The binder covers a patch where an exposed loop, carrying an isoleucine among threonines, runs into a helix that mixes hydrophobic side chains with lysines. This surface belongs to 60S ribosomal protein L22 from Candidatus Bathyarchaeota, and the binder is a nanobody. Every structure and binding effect described here is inferred by computation, not observed in an experiment.

Target sequence: MEITVDASELKDEGKEVIQGLADFMKEKTRAEVTNESNKVKVKGETITVTKKYLRVLVKKYLHKAELKEYYRVISGDEDTLKIKERKIEED

Starting nanobody: QVQLVESGGGLVQAGGSLRLSCAASGRTSDLLAMGWFRQAPGKEREFVAAINWREGITYYADSVKGRFTISRDNAKNTVYLQMNSLKPEDTAVYYCAAFIVYDDDDDDDLLKTYWGQGTQVTVSS

The two are predicted to dock like this:
């Protein structure tokens, strides 16, 4: 099983933020985690490599990084989660 | 809290079969998966099998593939382990495990594991 967390919109927060996400996910899942082109890929045949658990991990990381107010996690295509910048309302 | 009640262990001859059951009760709404681990005397607890609660995807240790089958009944919050072609090396205390996801902003422990008391499986040669 391989699930991709597309962190492309975190690019402006810095490479260290995205690598921190990858490190956090590796610690919590104990799975194989790679970070290439701002995509964090989590691979393993285990209960921790599921969209349900990974969504909670990404949300927790954003909270710990003080980015929760600026970003949210959405479901992408099959086996993909996306980190999306929150839209500032105008009116 | 989650409580786990295991049953089905016992003594069986090599080549025989046993069926283990484990029922979960209490706060089970965020159940991610259930599974089985085992511990033989003088060894560390090792993974045997697990099943994702919603999707039903199964996982097995290499040592039990083709001999053991994990299944679940979502309505009863119960997981089963059918153990066939048992070997003396399968002798251990078998522990049911339930994996619960917690989404708490104040707590870094996002996946909590609850354990049963264990049931003895003894396979005689």
């Amino acid at each position: 099983m391989e699930i991709t967390v597309d962190a492309s919109e975190l690019k402006d927060e810095g490479k260290e933020v995205i690598q921190g996400l990858a490190d956090f996910m590796k610690e919590k899942t104990r799975a194989e985690v790679t970070n290439e082109s701002n995509k964090v890929k989590v691979k393993g045949e285990t209960i921790t490599v599921t969209k349900k658990y990974l969504r909670v991990l990404v949300k927790k990381y954003l909270h710990k990084a003080e980015l929760k107010e600026y970003y949210r996690v959405i479901s992408g295509d099959e086996d993909t989660l996306k980190i999306k910048e929150r839209k500032i309302e105008e009116d | 809290q989650v409580q786990l009640v295991e049953s089905g262990g016992g003594l069986v001859q090599a080549g025989g079969s046993l069926r283990l059951s484990c029922a979960a009760s209490g706060r089970t709404s965020d159940l991610l998966a259930m599974g089985w681990f085992r511990q033989a005397p003088g060894k560390e607890r090792e993974f045997v099998a697990a099943i994702n609660w919603r999707e039903g995807i199964t996982y097995y240790a290499d040592s039990v593939k083709g001999r053991f089958t994990i299944s679940r009944d979502n309505a009863k919050n119960t997981v089963y382990l059918q153990m066939n072609s048992l070997k003396p090396e399968d002798t251990a205390v078998y522990y049911c495990a339930a994996f619960i996801v917690y989404d708490d902003d104040d707590d870094d422990d996002l996946l909590k594991t609850y354990w049963g008391q264990g049931t003895q499986v003894t396979v005689s040669s």

Residues are numbered sequentially along each chain, not by an antibody scheme. Mutations are always in the binder, and each variant is built on and compared with the baseline, the best design so far.

The first variant combines D30E in CDR1 with F99A and V101L in CDR3. D30 grazes target K52, F99 rests on target I47, and V101 lies against target Y53 and V56. Predicted affinity falls. E30 gains a salt bridge to K52, but A99 hardly reaches I47, and L101 trades V56 for K52. The lost hydrophobic contact may outweigh the new charge pair.

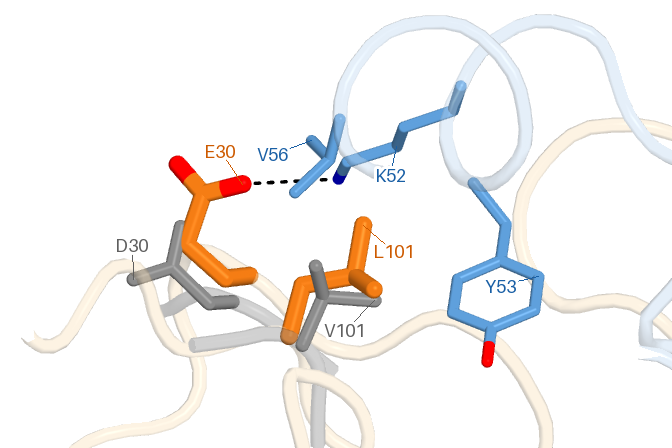
V101L and D30E beside target K52, Y53 and V56, with old side chains gray, new ones orange and target residues blue. Throughout, dashed lines are the polar contacts of just the one model drawn; the text counts only contacts that most of the models share.

L31M alters a residue that skims target K52, while L111A shortens the leucine against target Y53. Predicted affinity falls sharply, and the model finds no reliable binding pose. Alanine may be too small to cover the tyrosine ring.

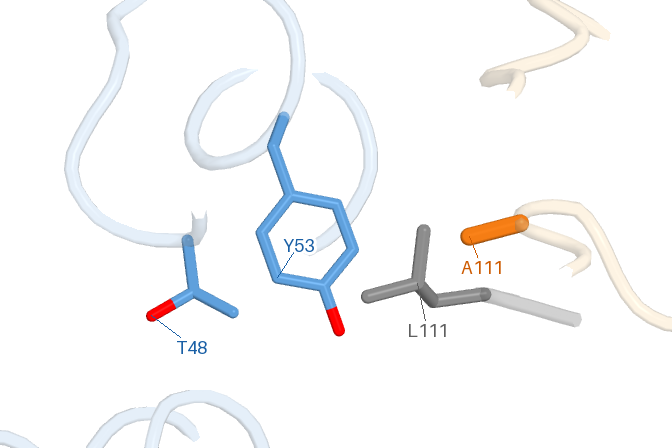
L111A with target T48 and Y53.

Next come Y59T, F99I and D104E. Y59 in CDR2 lies along target E45, T46 and I47, F99 also meets I47, and D104 makes a backbone hydrogen bond to target K60. The result is a large fall in predicted affinity. The pose is uncertain, but removing aromatic rings plausibly weakens the hold on the target loop.

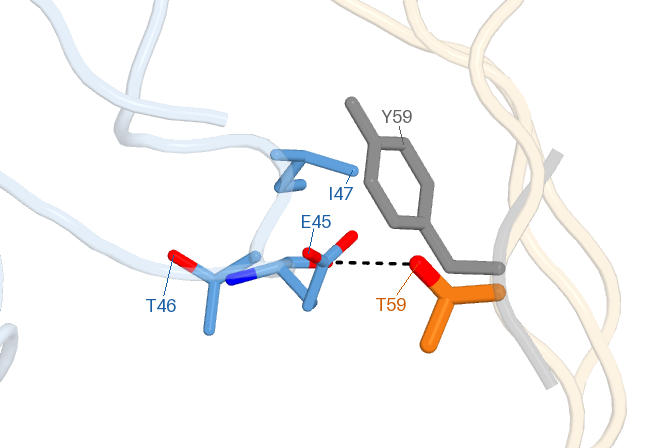
Y59T along target E45, T46 and I47.

D108Y is paired with L111G. D108 has a backbone hydrogen bond to target K28 and salt bridges to target K60 and K64, while L111 covers target Y53. Predicted affinity falls steeply, leaving no trustworthy pose. Tyrosine has no charge to offer the lysines and glycine has no side chain for packing, so either could be responsible.

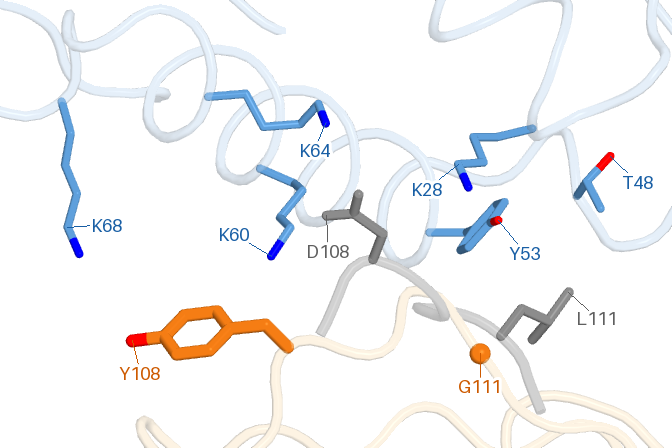
D108Y and L111G laid onto the baseline pose, near target K28, Y53, K60 and K64.

L32T, V101T and L110D make hydrophobic positions polar. L32 touches target K52, V101 meets target Y53 and V56, and L110 nestles among target V56, L57 and K60. Predicted affinity falls a long way, and the binder cannot be placed with confidence. Burying aspartate against valine and leucine is likely costly, even with a lysine nearby, because a charged group must shed its water.

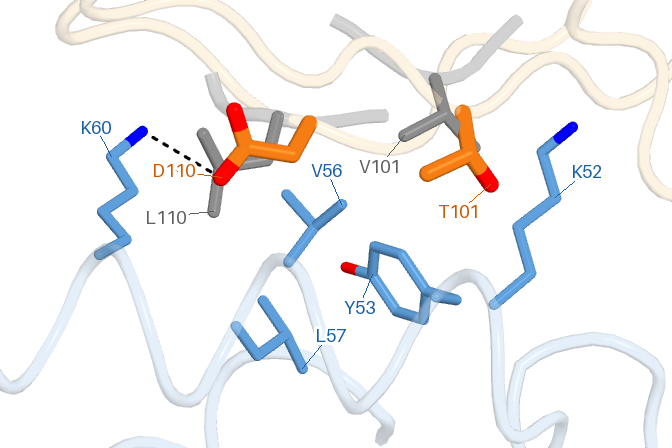
L110D and V101T by target Y53, V56, L57 and K60.

Another variant joins L110D to L32F and L111M, replacing the leucine on target V56, L57 and K60 and those on target K52 and Y53, respectively. Again the fall in predicted affinity is large and the pose unresolved. The shared L110D is a natural suspect, though it is not tested alone.

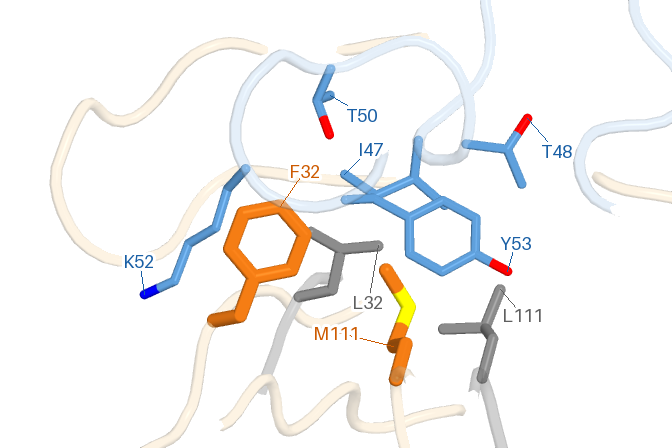
L32F and L111M near target I47, K52 and Y53.

F99Y adds a hydroxyl to the ring on target I47. With it come D103L, at a residue that touches target V56 and pairs with target K59, and D108K, at the partner of target K28, K60 and K64. Predicted affinity falls heavily. No dependable pose emerges, but removing acids and adding a lysine probably suits this positive surface poorly.

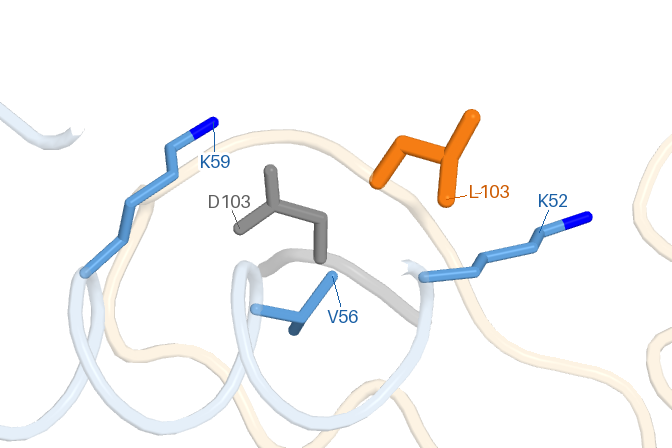
D103L laid onto the baseline pose, with target K52, V56 and K59.

Y102K, D104E and L110F all lie in CDR3. Y102 brushes target V56, D104 has its backbone bond to target K60, and L110 sits against target V56, L57 and K60. Here predicted affinity falls. K102 and E104 make no lasting contact, and binder D108 loses its salt bridge to K60. F110 reaches target F24 and K28 but leaves V56, suggesting that the larger ring seats the loop differently.

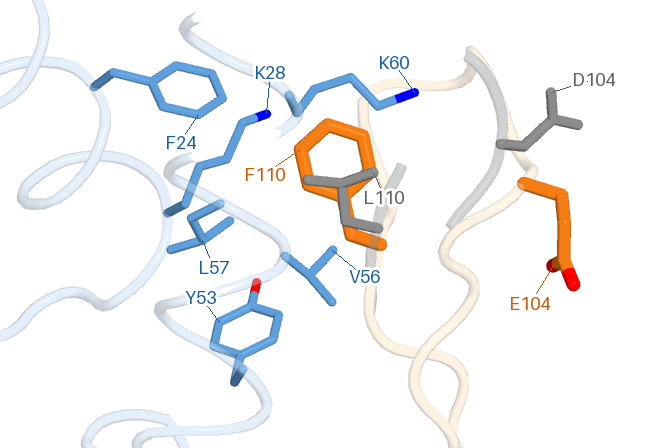
L110F and D104E among target F24, K28, V56, L57 and K60.

D30E, N52W and V101R follow. D30 and binder N52 only just reach target K52 and T50, respectively, while V101 rests on target Y53 and V56. Predicted affinity falls markedly, with no credible pose. Arginine may be repelled by the helix's lysines, and tryptophan may crowd the target loop.

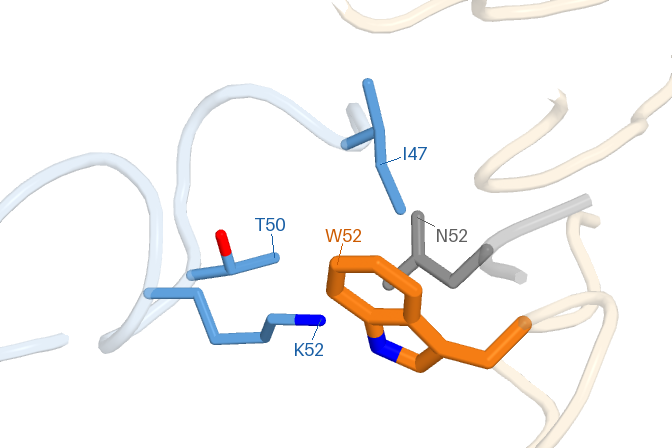
N52W near target I47, T50 and K52.

I100L changes a residue without stable target contact. Its companion, D105P, replaces one that makes a backbone hydrogen bond to target K60, touches target H63 and pairs with target K68. Predicted affinity is essentially unchanged, so the baseline stays. L100 remains unengaged and P105 keeps only the backbone bond, which suggests that the K68 salt bridge contributes little.

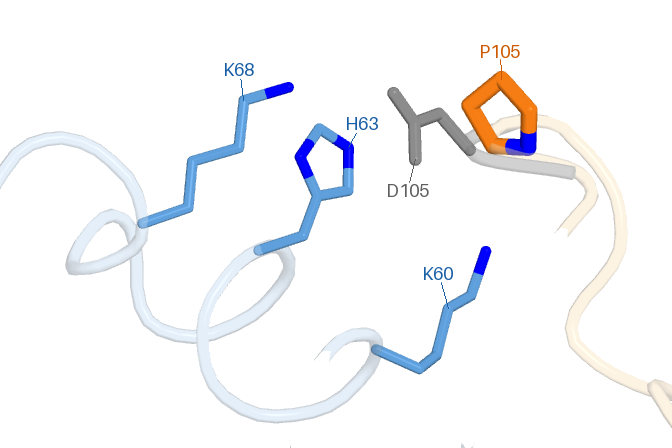
D105P beside target K60, H63 and K68.

D105P is now combined with N52L in CDR2. The aspartate contacts target K60, H63 and K68, and the asparagine grazes target T50. Predicted affinity rises, and both mutations enter the baseline. L52 settles against target I47 and T50, while P105 retains the backbone bond. Since the previous proline variant is neutral, the leucine's added packing is the likelier cause.

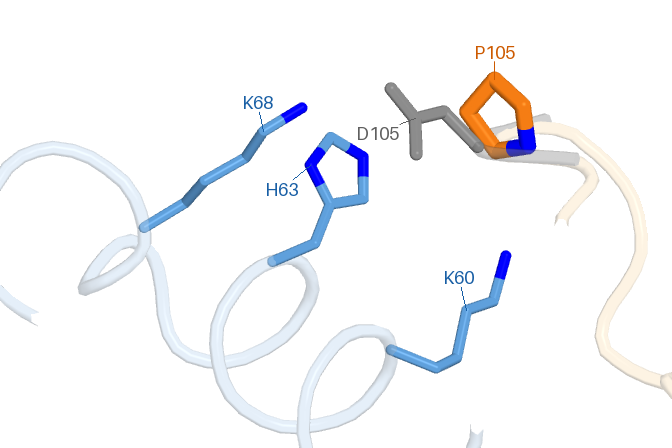
D105P in this variant, with target K60, H63 and K68.

On this baseline come Y59L, V101M and D107Q. Y59 spans target E45, T46 and I47, V101 now meets target K52 and V56, and D107 has a backbone hydrogen bond to target K60. Predicted affinity falls sharply. L59 loses E45, M101 adds target Y53, and Q107 keeps the bond. These modest shifts do not explain so large a fall.

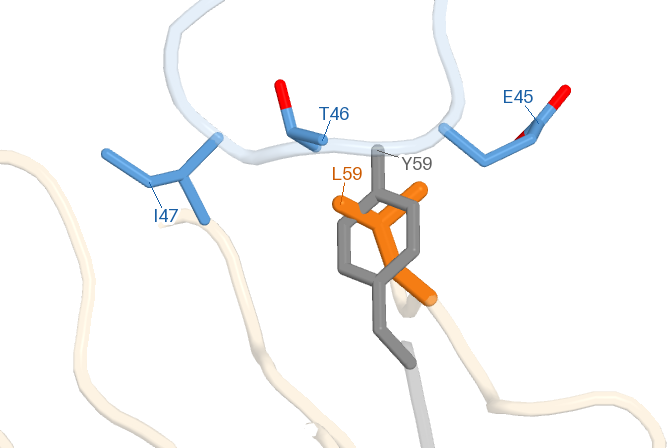
Y59L along target E45, T46 and I47.

F99W, D106Y and D107F each place an aromatic side chain in CDR3. F99 rests on target I47, D106 skims target K60, and D107 has its backbone bond to that lysine. The variant brings a rise in predicted affinity and becomes the baseline. W99 stays on I47, F107 preserves the bond, and Y106 and binder P105 now lie against target H63. Broader cover of I47 or the packing at H63 could help, but their effects cannot be separated.

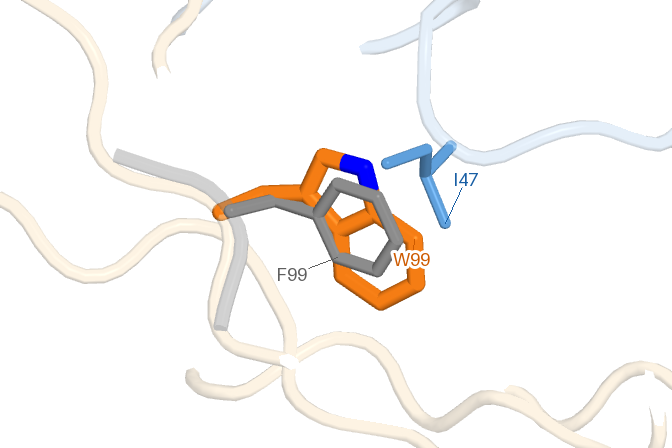
F99W against target I47.

L32N comes with Y106I and F107L. In the current baseline, L32 contacts target I47, T50 and K52, Y106 leans on target H63, and F107 holds the backbone bond to target K60. Predicted affinity rises, and all three are carried forward. N32 hydrogen bonds to the I47 backbone and to T50, which it also presses against. I106 merely brushes K60, and L107 keeps its bond. Elsewhere, binder E55 gains contact with target M1, while binder Y59 leaves I47 and binder D108 loses its K60 salt bridge. The fit of asparagine's amide to the loop's polar groups plausibly outweighs these losses, although no variant isolates it.

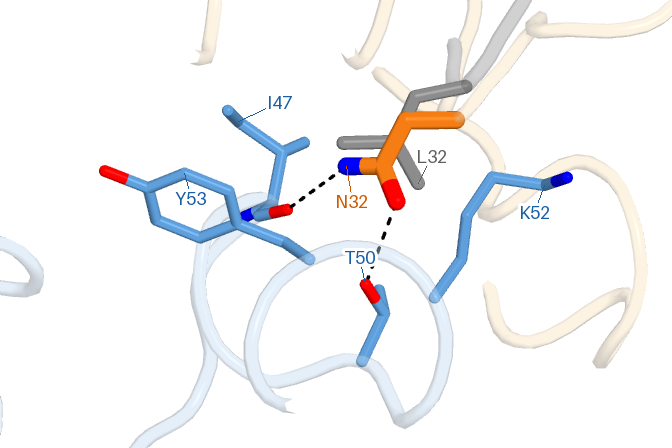
L32N with target I47, T50 and K52.

D30T, E55K and L110V alter, in turn, a glancing contact with target K52, the contact with target M1, and the packing against target V56, L57 and K60. Predicted affinity falls far below the baseline, and no pose is convincing. Valine may be too short to fill the leucine's place, and the added positive charge may be unwelcome on a lysine-rich target.

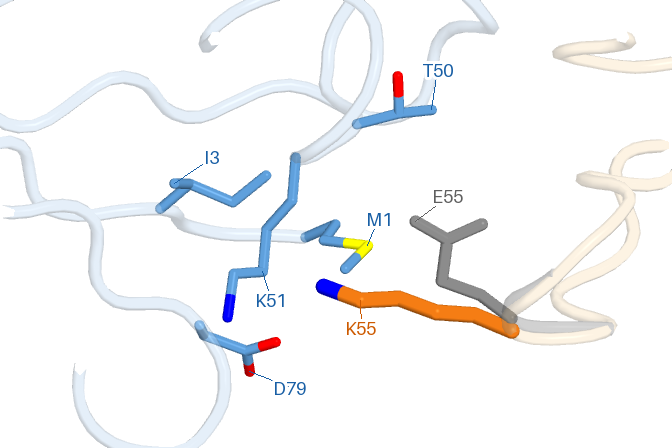
E55K laid onto the baseline pose, near target M1, T50 and K51.

E55Y, Y59T and L111I are tried together. E55 touches target M1, Y59 covers target E45 and T46, and L111 meets target Y53. A steep fall in predicted affinity follows. Y55 and I111 keep the same partners, while T59 exchanges its packing for a hydrogen bond to the E45 backbone. That bond may be a poor substitute for a broad ring.

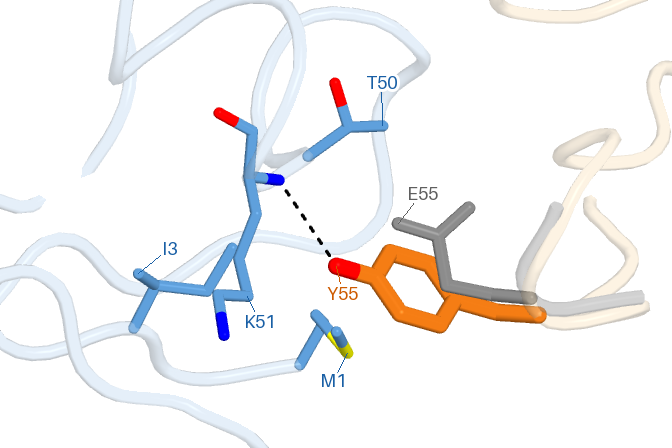
E55Y beside target M1, I3, T50 and K51.

With L52F, Y102I and L110M, the side chains stay hydrophobic but change shape. L52 lies on target I47 and T50, Y102 grazes target V56, and L110 contacts target V56, L57 and K60. Predicted affinity falls greatly, and the binder's placement becomes uncertain. The leucine sites probably depend on shape as well as hydrophobicity.

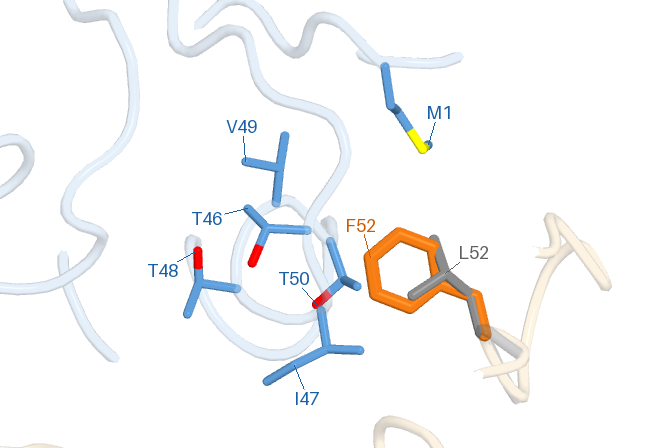
L52F laid onto the baseline pose, by target I47 and T50.

E55Y, V101Q and D103M form another set. E55 meets target M1, V101 now spans target K52, Y53 and V56, and D103 touches V56 while pairing with target K59. Predicted affinity falls by a wide margin, without a reliable pose. A polar amide on the hydrophobic patch and the removal of a charge partner are both plausible causes.

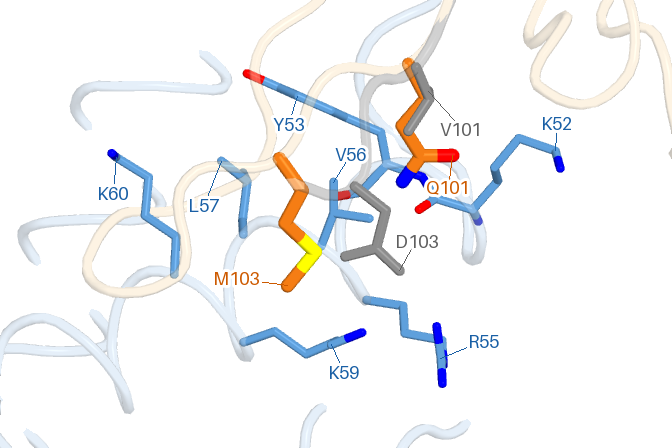
V101Q and D103M laid onto the baseline pose, with target K52, Y53, V56 and K59.

Y59Q and V101W replace the ring on target E45 and T46 and the valine on target K52, Y53 and V56. Predicted affinity falls sharply. There is no secure pose to inspect, but tryptophan may be too bulky for the valine's site, and glutamine lacks tyrosine's broad face.

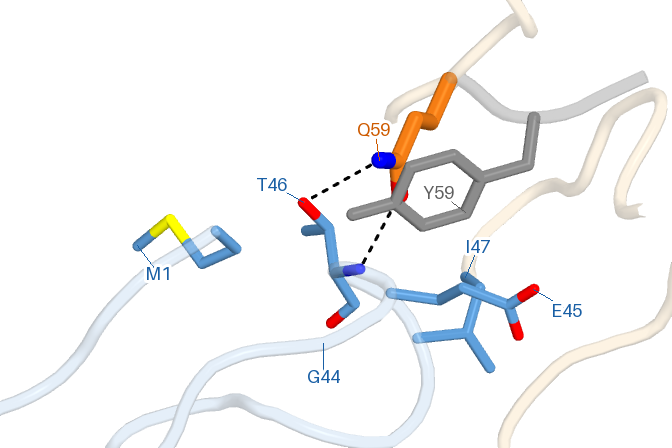
Y59Q near target E45, T46 and I47.

The best design overall carries L32N, N52L, F99W, D105P, D106I and D107L. Its predicted affinity is far above that of the start, and its interface is modelled with confidence.

Final nanobody: QVQLVESGGGLVQAGGSLRLSCAASGRTSDLNAMGWFRQAPGKEREFVAAILWREGITYYADSVKGRFTISRDNAKNTVYLQMNSLKPEDTAVYYCAAWIVYDDPILDDLLKTYWGQGTQVTVSS

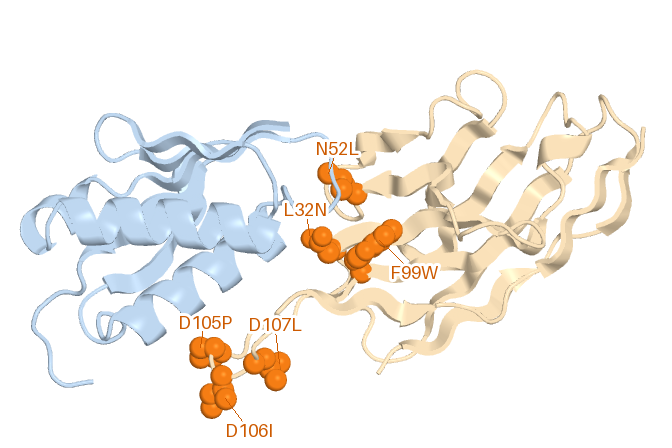
The whole final complex, with the target pale blue, the binder pale orange and side chains that differ from the start as orange spheres.

At the target loop, the predictions favor surrounding target I47 with binder A33, L52 and W99, while N32 supplies hydrogen bonds to the I47 backbone and target T50. They also favor a tyrosine at binder position 59, lying along target E45 and T46. Binder E55 and I57 extend the interface to target M1.

On the target helix, they favor aliphatic side chains of a particular shape: binder V101, L110 and L111, over target Y53, V56 and L57. Every variant that changes one of these has lower predicted affinity, although always alongside other mutations. The same holds for binder D103 and D108, whose negative charges suit the nearby lysines. Binder positions 105 and 107 hold target K60 through backbone bonds and accept nonpolar side chains.

The predictions argue against shrinking the aromatic residues at binder positions 59 and 99, against putting charge, polarity or extra bulk at 101 and 110, against trimming 111, and against adding positive charge opposite this lysine-rich surface.